# Editing a nanobody against RsfS

The target is ribosomal silencing factor RsfS from Actinomycetota.

Target sequence: MRPAPEPVSGAEGAGGLAERIAAIASDRKAEDIRVLEVGDLVGYTDQFVICTGNTERHTKAIHDAIYRELKDEGLMPRRVEGDREARWILMDYLECVIHIFTPEARGYYRLEQLWGEAPARAVD

Starting nanobody, numbered sequentially along the chain: DVQLQESGGGLVQAGGSLRLSCAASGSTSEIQAMGWWRQAPGKEREFVARITRKGKIGLADSVKGRFTISIDSAENTLALQMNRLKPEDTAVYYCFAFTLRFYWGQGTQVTVSS

The predicted pose of the binder on its target:
Amino acid sequence: MRPAPEPVSGAEGAGGLAERIAAIASDRKAEDIRVLEVGDLVGYTDQFVICTGNTERHTKAIHDAIYRELKDEGLMPRRVEGDREARWILMDYLECVIHIFTPEARGYYRLEQLWGEAPARAVD
Amino acid sequence: DVQLQESGGGLVQAGGSLRLSCAASGSTSEIQAMGWWRQAPGKEREFVARITRKGKIGLADSVKGRFTISIDSAENTLALQMNRLKPEDTAVYYCFAFTLRFYWGQGTQVTVSS
């Protein structure tokens, strides 16, 4: 059994785990990948990773890739929601929360607008 | 789960004021932000204002200087003070709460007559 989970760091890794997740999403052709620094705004995490899969099947495939690759490295999410309908999947990895939207859901919820003052960066 | 109930909507003349309230119940300890969206007939839903658990306030540019958002000391009642109302502010106003996901109230109608 491999005991060494993927190291995550709040200070240096403000993009550590989030950058890894964004890279997995990018490899699975997720679109419009953003990392928002929300640690000064919310109480349960430091970063949101927000991206788009063009269909429900695509959002699910992005979710599956993130889940599997991180699991192989010993990281499990505290919570996953929305993976059945796959229009908005969230995966809570404690120090970051991943939000995977279809285009219609992303435009409807406008999660980035809710947190518009958070420092944000594109990842590709 | 979070349940939200809006009140305070109504008809007001341009230049007037209204105060909306939103009561939250249920799993309120998990709420990270509360706020308001609005939707006018034939238009897309529009963000209005939000306040975070840490007290950070965000306002849409269209309402800055006219609307003030606040939360009761009980932290379960949200208020939106709307001053210098314009006919363009006519909409259904929806209270929302965000935990890991959004929760919505049923909306309250605000109508501003010219």
């Amino acid at each position: 059994m491999r005991p060494a989970p993927e190291p995550v760091s709040g200070a240096e890794g403000a993009g550590g785990l989030a950058e890894r997740i964004a890279a997995i999403a990018s490899d699975r052709k997720a679109e419009d990948i953003r990392v928002l620094e929300v640690g000064d705004l919310v109480g349960y995490t430091d970063q949101f990773v927000i991206c788009t899969g063009n269909t429900e099947r695509h959002t699910k495939a992005i979710h599956d890739a993130i889940y599997r690759e991180l699991k192989d490295e010993g990281l499990m999410p505290r919570r996953v929601e929305g993976d059945r309908e796959a229009r908005w999947i969230l995966m809570d990895y404690l120090e970051c929360v991943i939000h995977i939207f279809t285009p219609e859901a992303r435009g409807y919820y406008r999660l980035e607008q809710l947190w518009g003052e958070a420092p944000a960066r594109a990842v590709d | 789960d979070v349940q939200l109930q809006e009140s305070g909507g109504g008809l007001v003349q341009a230049g007037g004021s209204l105060r909306l309230s939103c009561a939250a119940s249920g799993s309120t300890s998990e709420i990270q932000a509360m706020g308001w969206w609005r939707q006018a007939p034939g238009k897309e839903r529009e963000f209005v204002a939000r306040i975070t658990r840490k007290g950070k306030i965000g306002l849409a540019d269209s309402v800055k200087g006219r609307f003030t958002i606040s939360i009761d000391s009980a932290e379960n009642t949200l208020a939106l003070q709307m001053n210098r109302l314009k006919p363009e502010d006519t909409a259904v106003y929806y209270c929302f709460a965000f935990t890991l996901r959004f929760y919505w109230g049923q909306g309250t109608q605000v109508t501003v007559s010219s």

All structures here are models, and every effect on binding is an estimate that no experiment has tested.

## F102→V

Is F102→V predicted to enhance binding over the starting nanobody, our reference?

No, predicted binding is essentially unaltered, so the reference stays. In the binder's CDR3, F102 rests against target W88, Y109, L111 and L114. Valine reaches only W88 and Y109, suggesting that the large ring is dispensable.

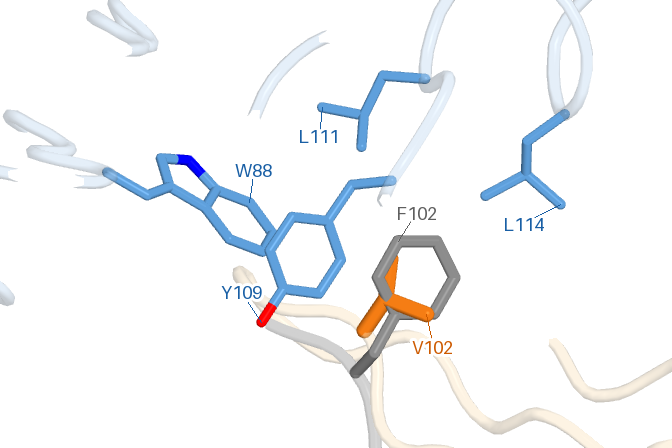
F102→V beside target W88, Y109, L111 and L114, with the old side chain gray, the new one orange and the target blue. Only one of the repeated predictions is pictured each time, with dashes for its possible hydrogen bonds; the text counts only contacts that most of the models share.

## T52→Q and F98→I

Which is expected to bind more strongly, the reference or the design with T52→Q and F98→I?

The reference, by a wide margin. Originally, T52 in CDR2 touches target W115, while F98 in CDR3 nestles among target F48, W88, L111, L114 and W115. The edited design has no reliable modeled placement, and this comparison cannot apportion the blame.

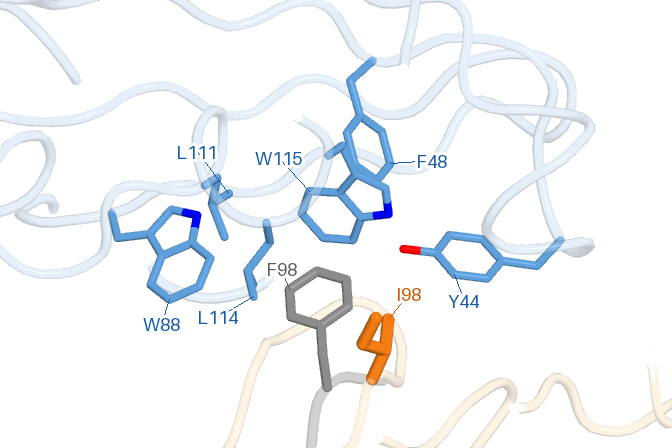
F98→I with target Y44, F48, W88, L111, L114 and W115.

## F96→Y

Does F96→Y damage the modeled interface?

Yes, predicted binding suffers badly. The binder's F96, in CDR3, lies against target L114, but with tyrosine the complex cannot be modeled confidently. The added hydroxyl may be too polar or bulky for this spot.

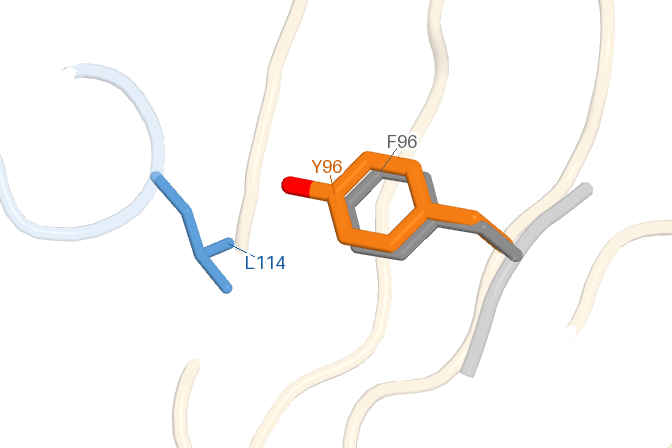
F96→Y beside target L114.

## F96→L

Would F96→L tighten or loosen the predicted grip?

Loosen it. Leucine keeps the ring's contact with target L114, while elsewhere binder R50 gains target W115 and binder K54 loses target L41. These shifts offer no clear explanation, though a short, branched chain may fit less well.

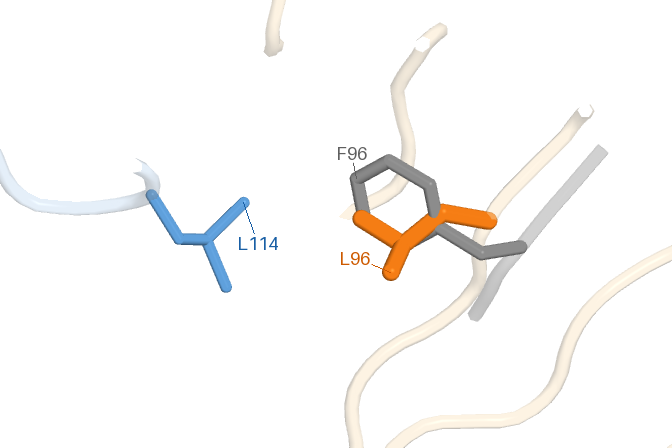
F96→L beside target L114.

## F98→I

Is F98→I alone expected to enhance binding?

No, it reduces predicted binding. Isoleucine retains target L114 and W115 but loses F48, W88 and L111, and binder T99 loses its backbone hydrogen bond to target Y44. The ring probably fills a hydrophobic hollow that isoleucine cannot. The earlier pair fared much worse, which implicates T52→Q too, at least in combination.

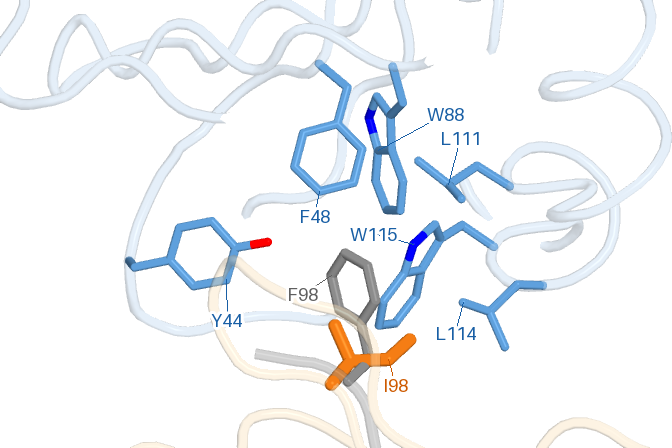
F98→I among target Y44, F48, W88, L111, L114 and W115.

## F96→H

How does F96→H rank against the reference in predicted binding?

The reference appears far stronger. Phenylalanine touches target L114, whereas histidine leaves the binder without a dependable placement. Taken with tyrosine, this suggests that polar rings suit the site poorly.

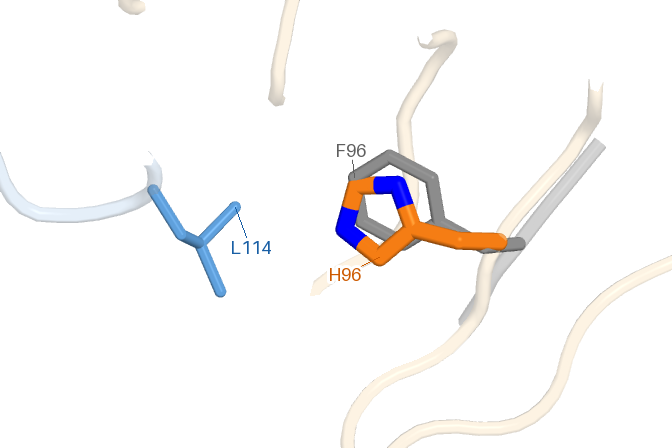
F96→H beside target L114.

## F102→L

Can you tell whether F102→L harms the modeled interface?

It likely benefits binding, and this design becomes the reference. Leucine gives up target L111 but holds W88, Y109 and L114, the last of which valine misses. Binder W37 now reaches target L114, and binder T52 trades its W115 contact for a hydrogen bond to the target's L41 backbone. A slimmer side chain may let the surfaces settle together differently.

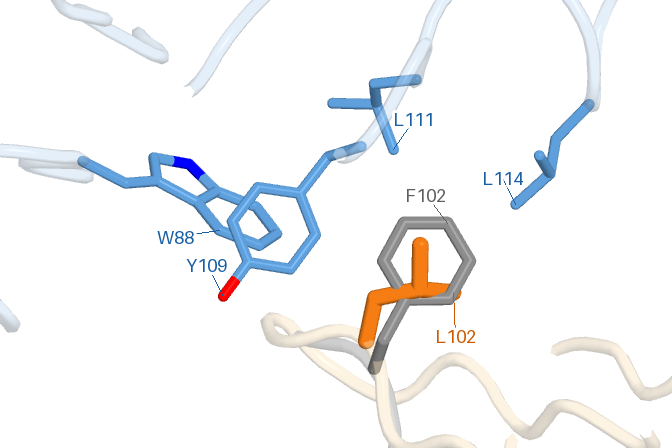
F102→L with target W88, Y109, L111 and L114.

## K54→L

Is K54→L expected to tighten or loosen the grip?

Tighten it, so the edit joins the reference. In CDR2, lysine touches target V42 and hydrogen-bonds to the backbones of G39 and V42. Leucine keeps only the V42 packing, while binder R50 gains target W115. Exposed hydrogen bonds compete with water, so a nonpolar neighbor for V42 may be worth more.

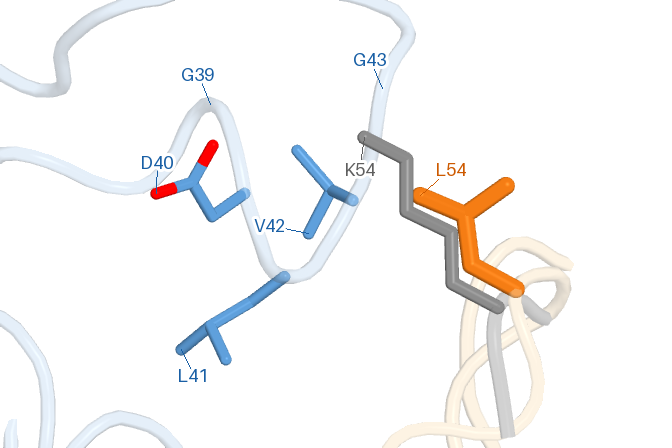
K54→L alongside target residues G39 through G43.

## R101→L

Does R101→L enhance predicted binding?

No, it reduces it, and arginine stays. This CDR3 residue lies against target W88 and L90 and hydrogen-bonds to the W88 backbone. Leucine merely grazes target E81 and W88, apparently lacking the reach and polar tip the site favors.

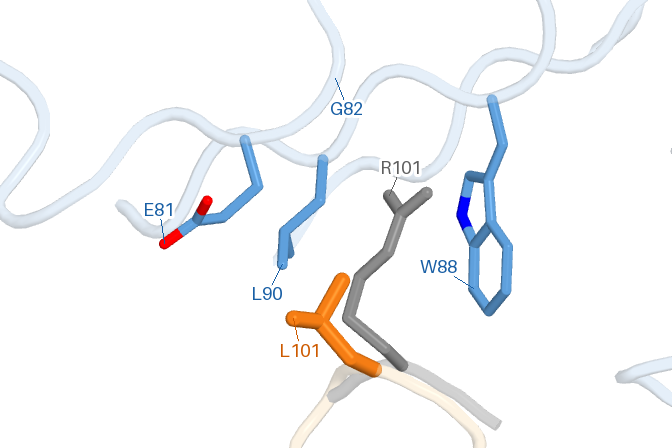
R101→L near target E81, G82, W88 and L90.

## Q32→L and G58→A

Which should bind more strongly in the models, the reference or the design with Q32→L and G58→A?

The new design appears stronger, and both edits carry forward. In CDR1, Q32 touches target Y44, and leucine adds V42. Position 58 in CDR2 only brushes target E117, before and after. Binder L100 also gains target F48, and the binder's T99 backbone bonds to target R79. Better hydrophobic packing is plausible, but neither edit is tested alone.

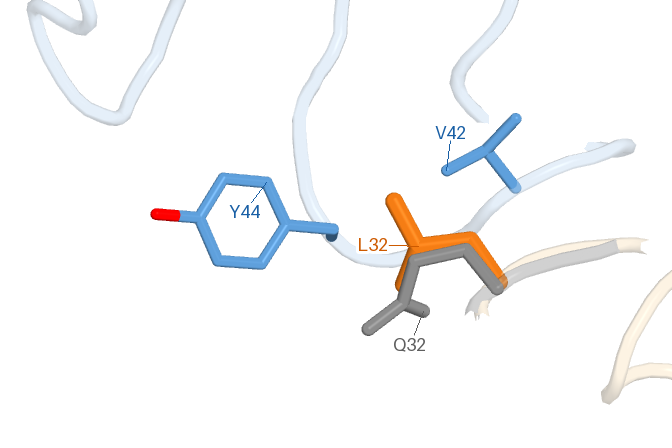
Q32→L beside target V42 and Y44.

## I57→Y

Would I57→Y damage the predicted interface?

No, binding likely holds, and the reference is unchanged. Either side chain at this CDR2 position scarcely meets target E117, which probably explains the indifference. A salt bridge appears between binder R101 and target E81 without evident benefit.

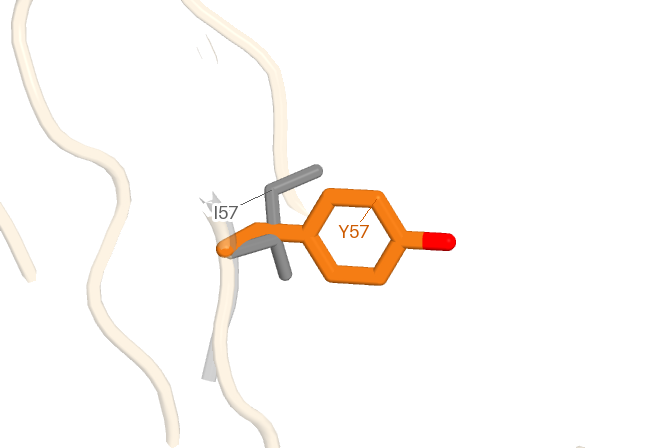
I57→Y, with no target residue close enough to draw.

## R50→Y and L100→M

Would R50→Y with L100→M tighten or loosen the modeled grip?

Loosen it greatly. In CDR2, R50 forms a salt bridge with target E117, hydrogen-bonds to the L114 backbone and leans on W115. Tyrosine preserves only the W115 contact. In CDR3, methionine keeps leucine's target partners Y44, F48, L90 and V97. The lost polar bonds are the natural suspects, although methionine may contribute.

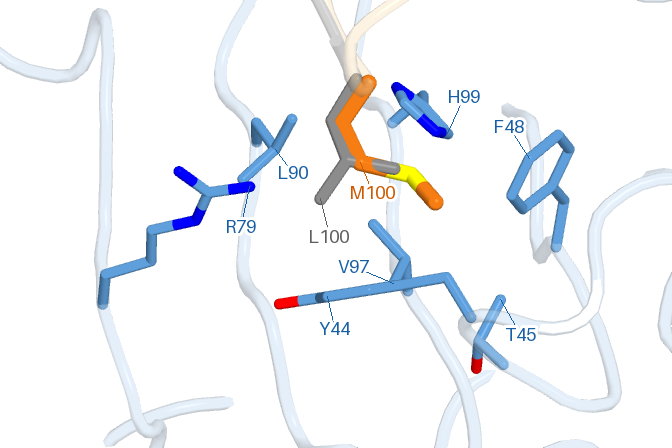
L100→M among target residues including Y44, F48, L90 and V97.

## R50→Y and L54→S

Are R50→Y and L54→S together predicted to enhance binding?

No, they reduce it. Tyrosine again keeps target W115 while forfeiting the bonds to E117 and L114. Serine loses leucine's hold on target V42 and only skims D40 and L41. Both designs containing Y50 fall behind, which points toward keeping arginine without isolating its effect.

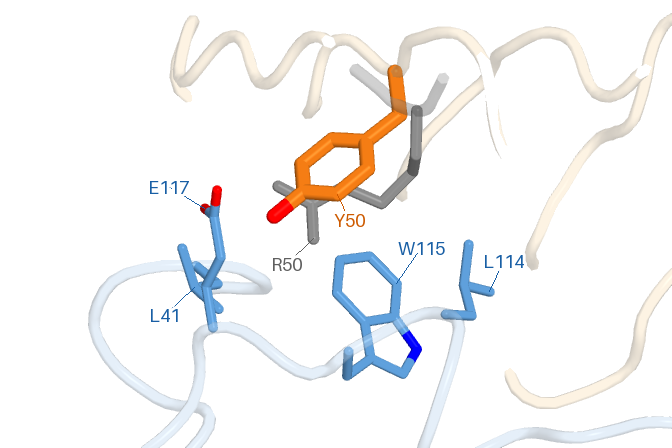
R50→Y with target L41, L114, W115 and E117.

## L102→I

Does the L102→I design or the reference rank higher in predicted binding?

Neither; they look equivalent, so leucine remains. Isoleucine keeps target W88 but loses Y109 and L114, while binder R50 gains target L114 and binder R101 pairs with target E81. Those gains may compensate, but the contacts alone do not explain the tie.

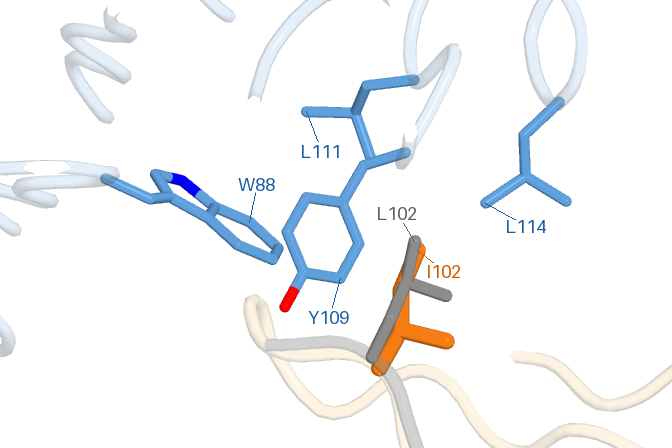
L102→I with target W88, Y109, L111 and L114.

## T52→L

Can you tell whether T52→L damages the modeled interface?

Yes, binding likely suffers severely. Both side chains touch target L41 and W115, but only threonine hydrogen-bonds to the L41 backbone. Binder R50 also loses target W115. The site seems to need a small residue, ideally with a hydroxyl, which would fit the poor showing of the design containing Q52.

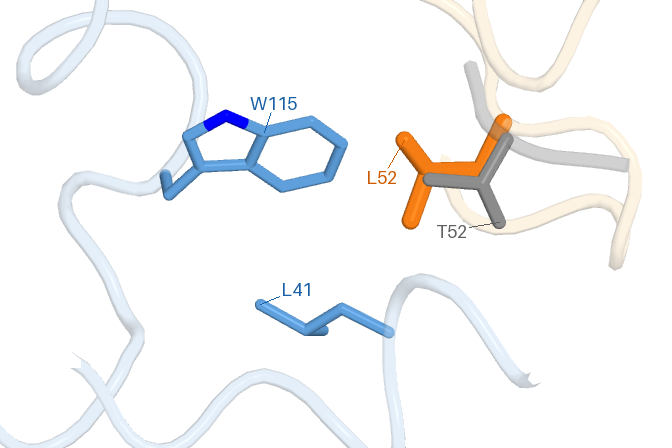
T52→L beside target L41 and W115.

## L100→Q

Would L100→Q tighten or loosen the expected grip?

Loosen it. Glutamine retains target Y44, F48 and V97, loses L90 and gains a hydrogen bond to H99. Binder T99 also loses its bond to target R79. The new bond probably cannot repay the cost of placing an amide in a largely nonpolar pocket.

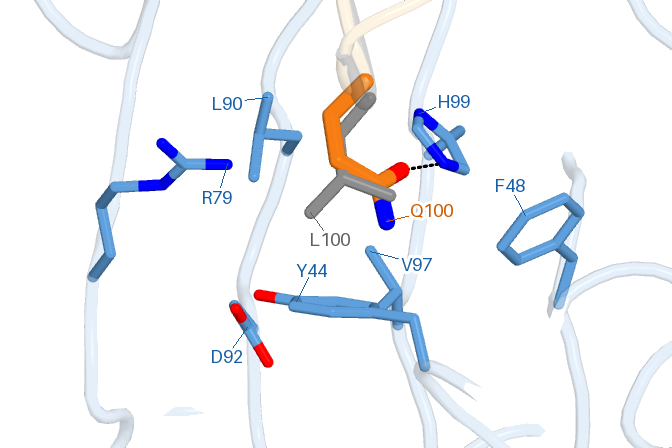
L100→Q among target residues including Y44, F48, L90, V97 and H99.

## F96→M

Is F96→M predicted to enhance binding?

Yes, it enhances predicted binding and becomes the reference. Methionine keeps the ring's contact with target L114. Binder R50 gains that contact and binder L102 loses it, while binder R45 sheds both a hydrogen bond to target Y108 and an unfavorable closeness to positively charged target R110. A flexible, unbranched, nonpolar chain may fit better than leucine or the rings, though those earlier edits are made in the starting nanobody.

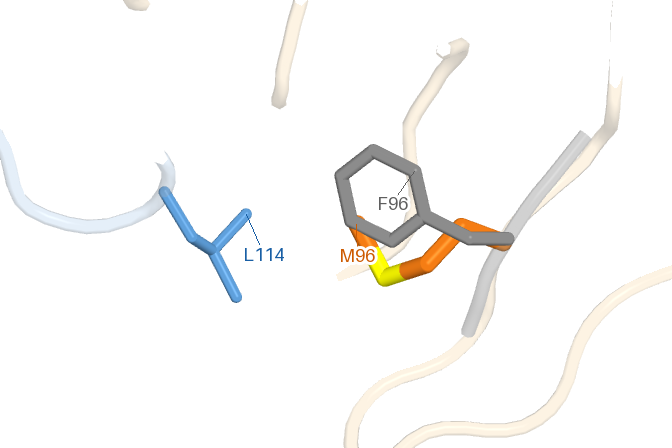
F96→M beside target L114.

## What RsfS wants from a binder

The best design carries Q32→L, K54→L, G58→A, F96→M and F102→L. Its interface is modeled with confidence, and its predicted binding is far better than at the start.

Final sequence: DVQLQESGGGLVQAGGSLRLSCAASGSTSEILAMGWWRQAPGKEREFVARITRLGKIALADSVKGRFTISIDSAENTLALQMNRLKPEDTAVYYCMAFTLRLYWGQGTQVTVSS

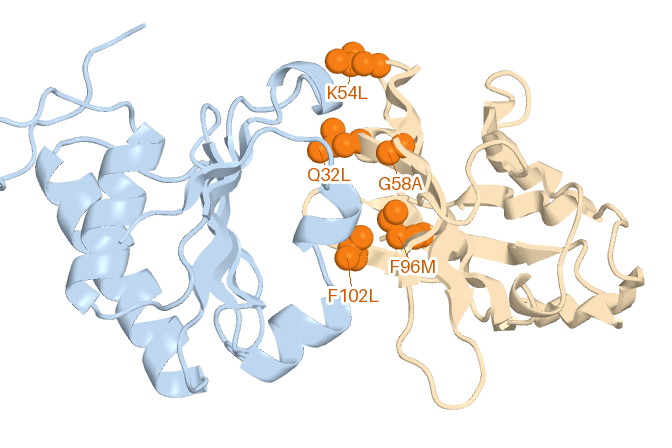
The final complex, with the target pale blue, the binder pale orange and the changed side chains as orange spheres.

The predictions favor a hydrophobic core built from the binder's CDR3. F98 supplies a ring against target F48, L111, L114 and W115, and L100 sits among target Y44, F48, L90 and V97. Methionine suits binder position 96 beside target L114, and leucine or isoleucine suits 102 beside target W88. Leucines at binder positions 54 and 32 cover the target's L41, V42 and Y44, although the edit at 32 is only assessed together with G58→A.

Around this core, the models favor keeping particular polar side chains: small T52 at the target's L41 backbone, long R101 at target W88 and, less certainly, R50 at target E117 and the L114 backbone. Binder position 57 appears tolerant.

The predictions argue against polar rings or leucine at binder position 96, isoleucine at 98, glutamine at 100, leucine at 101 and added bulk at 52. They reward side chains that fit their own site, and neither extra hydrophobicity nor an extra hydrogen bond is enough by itself.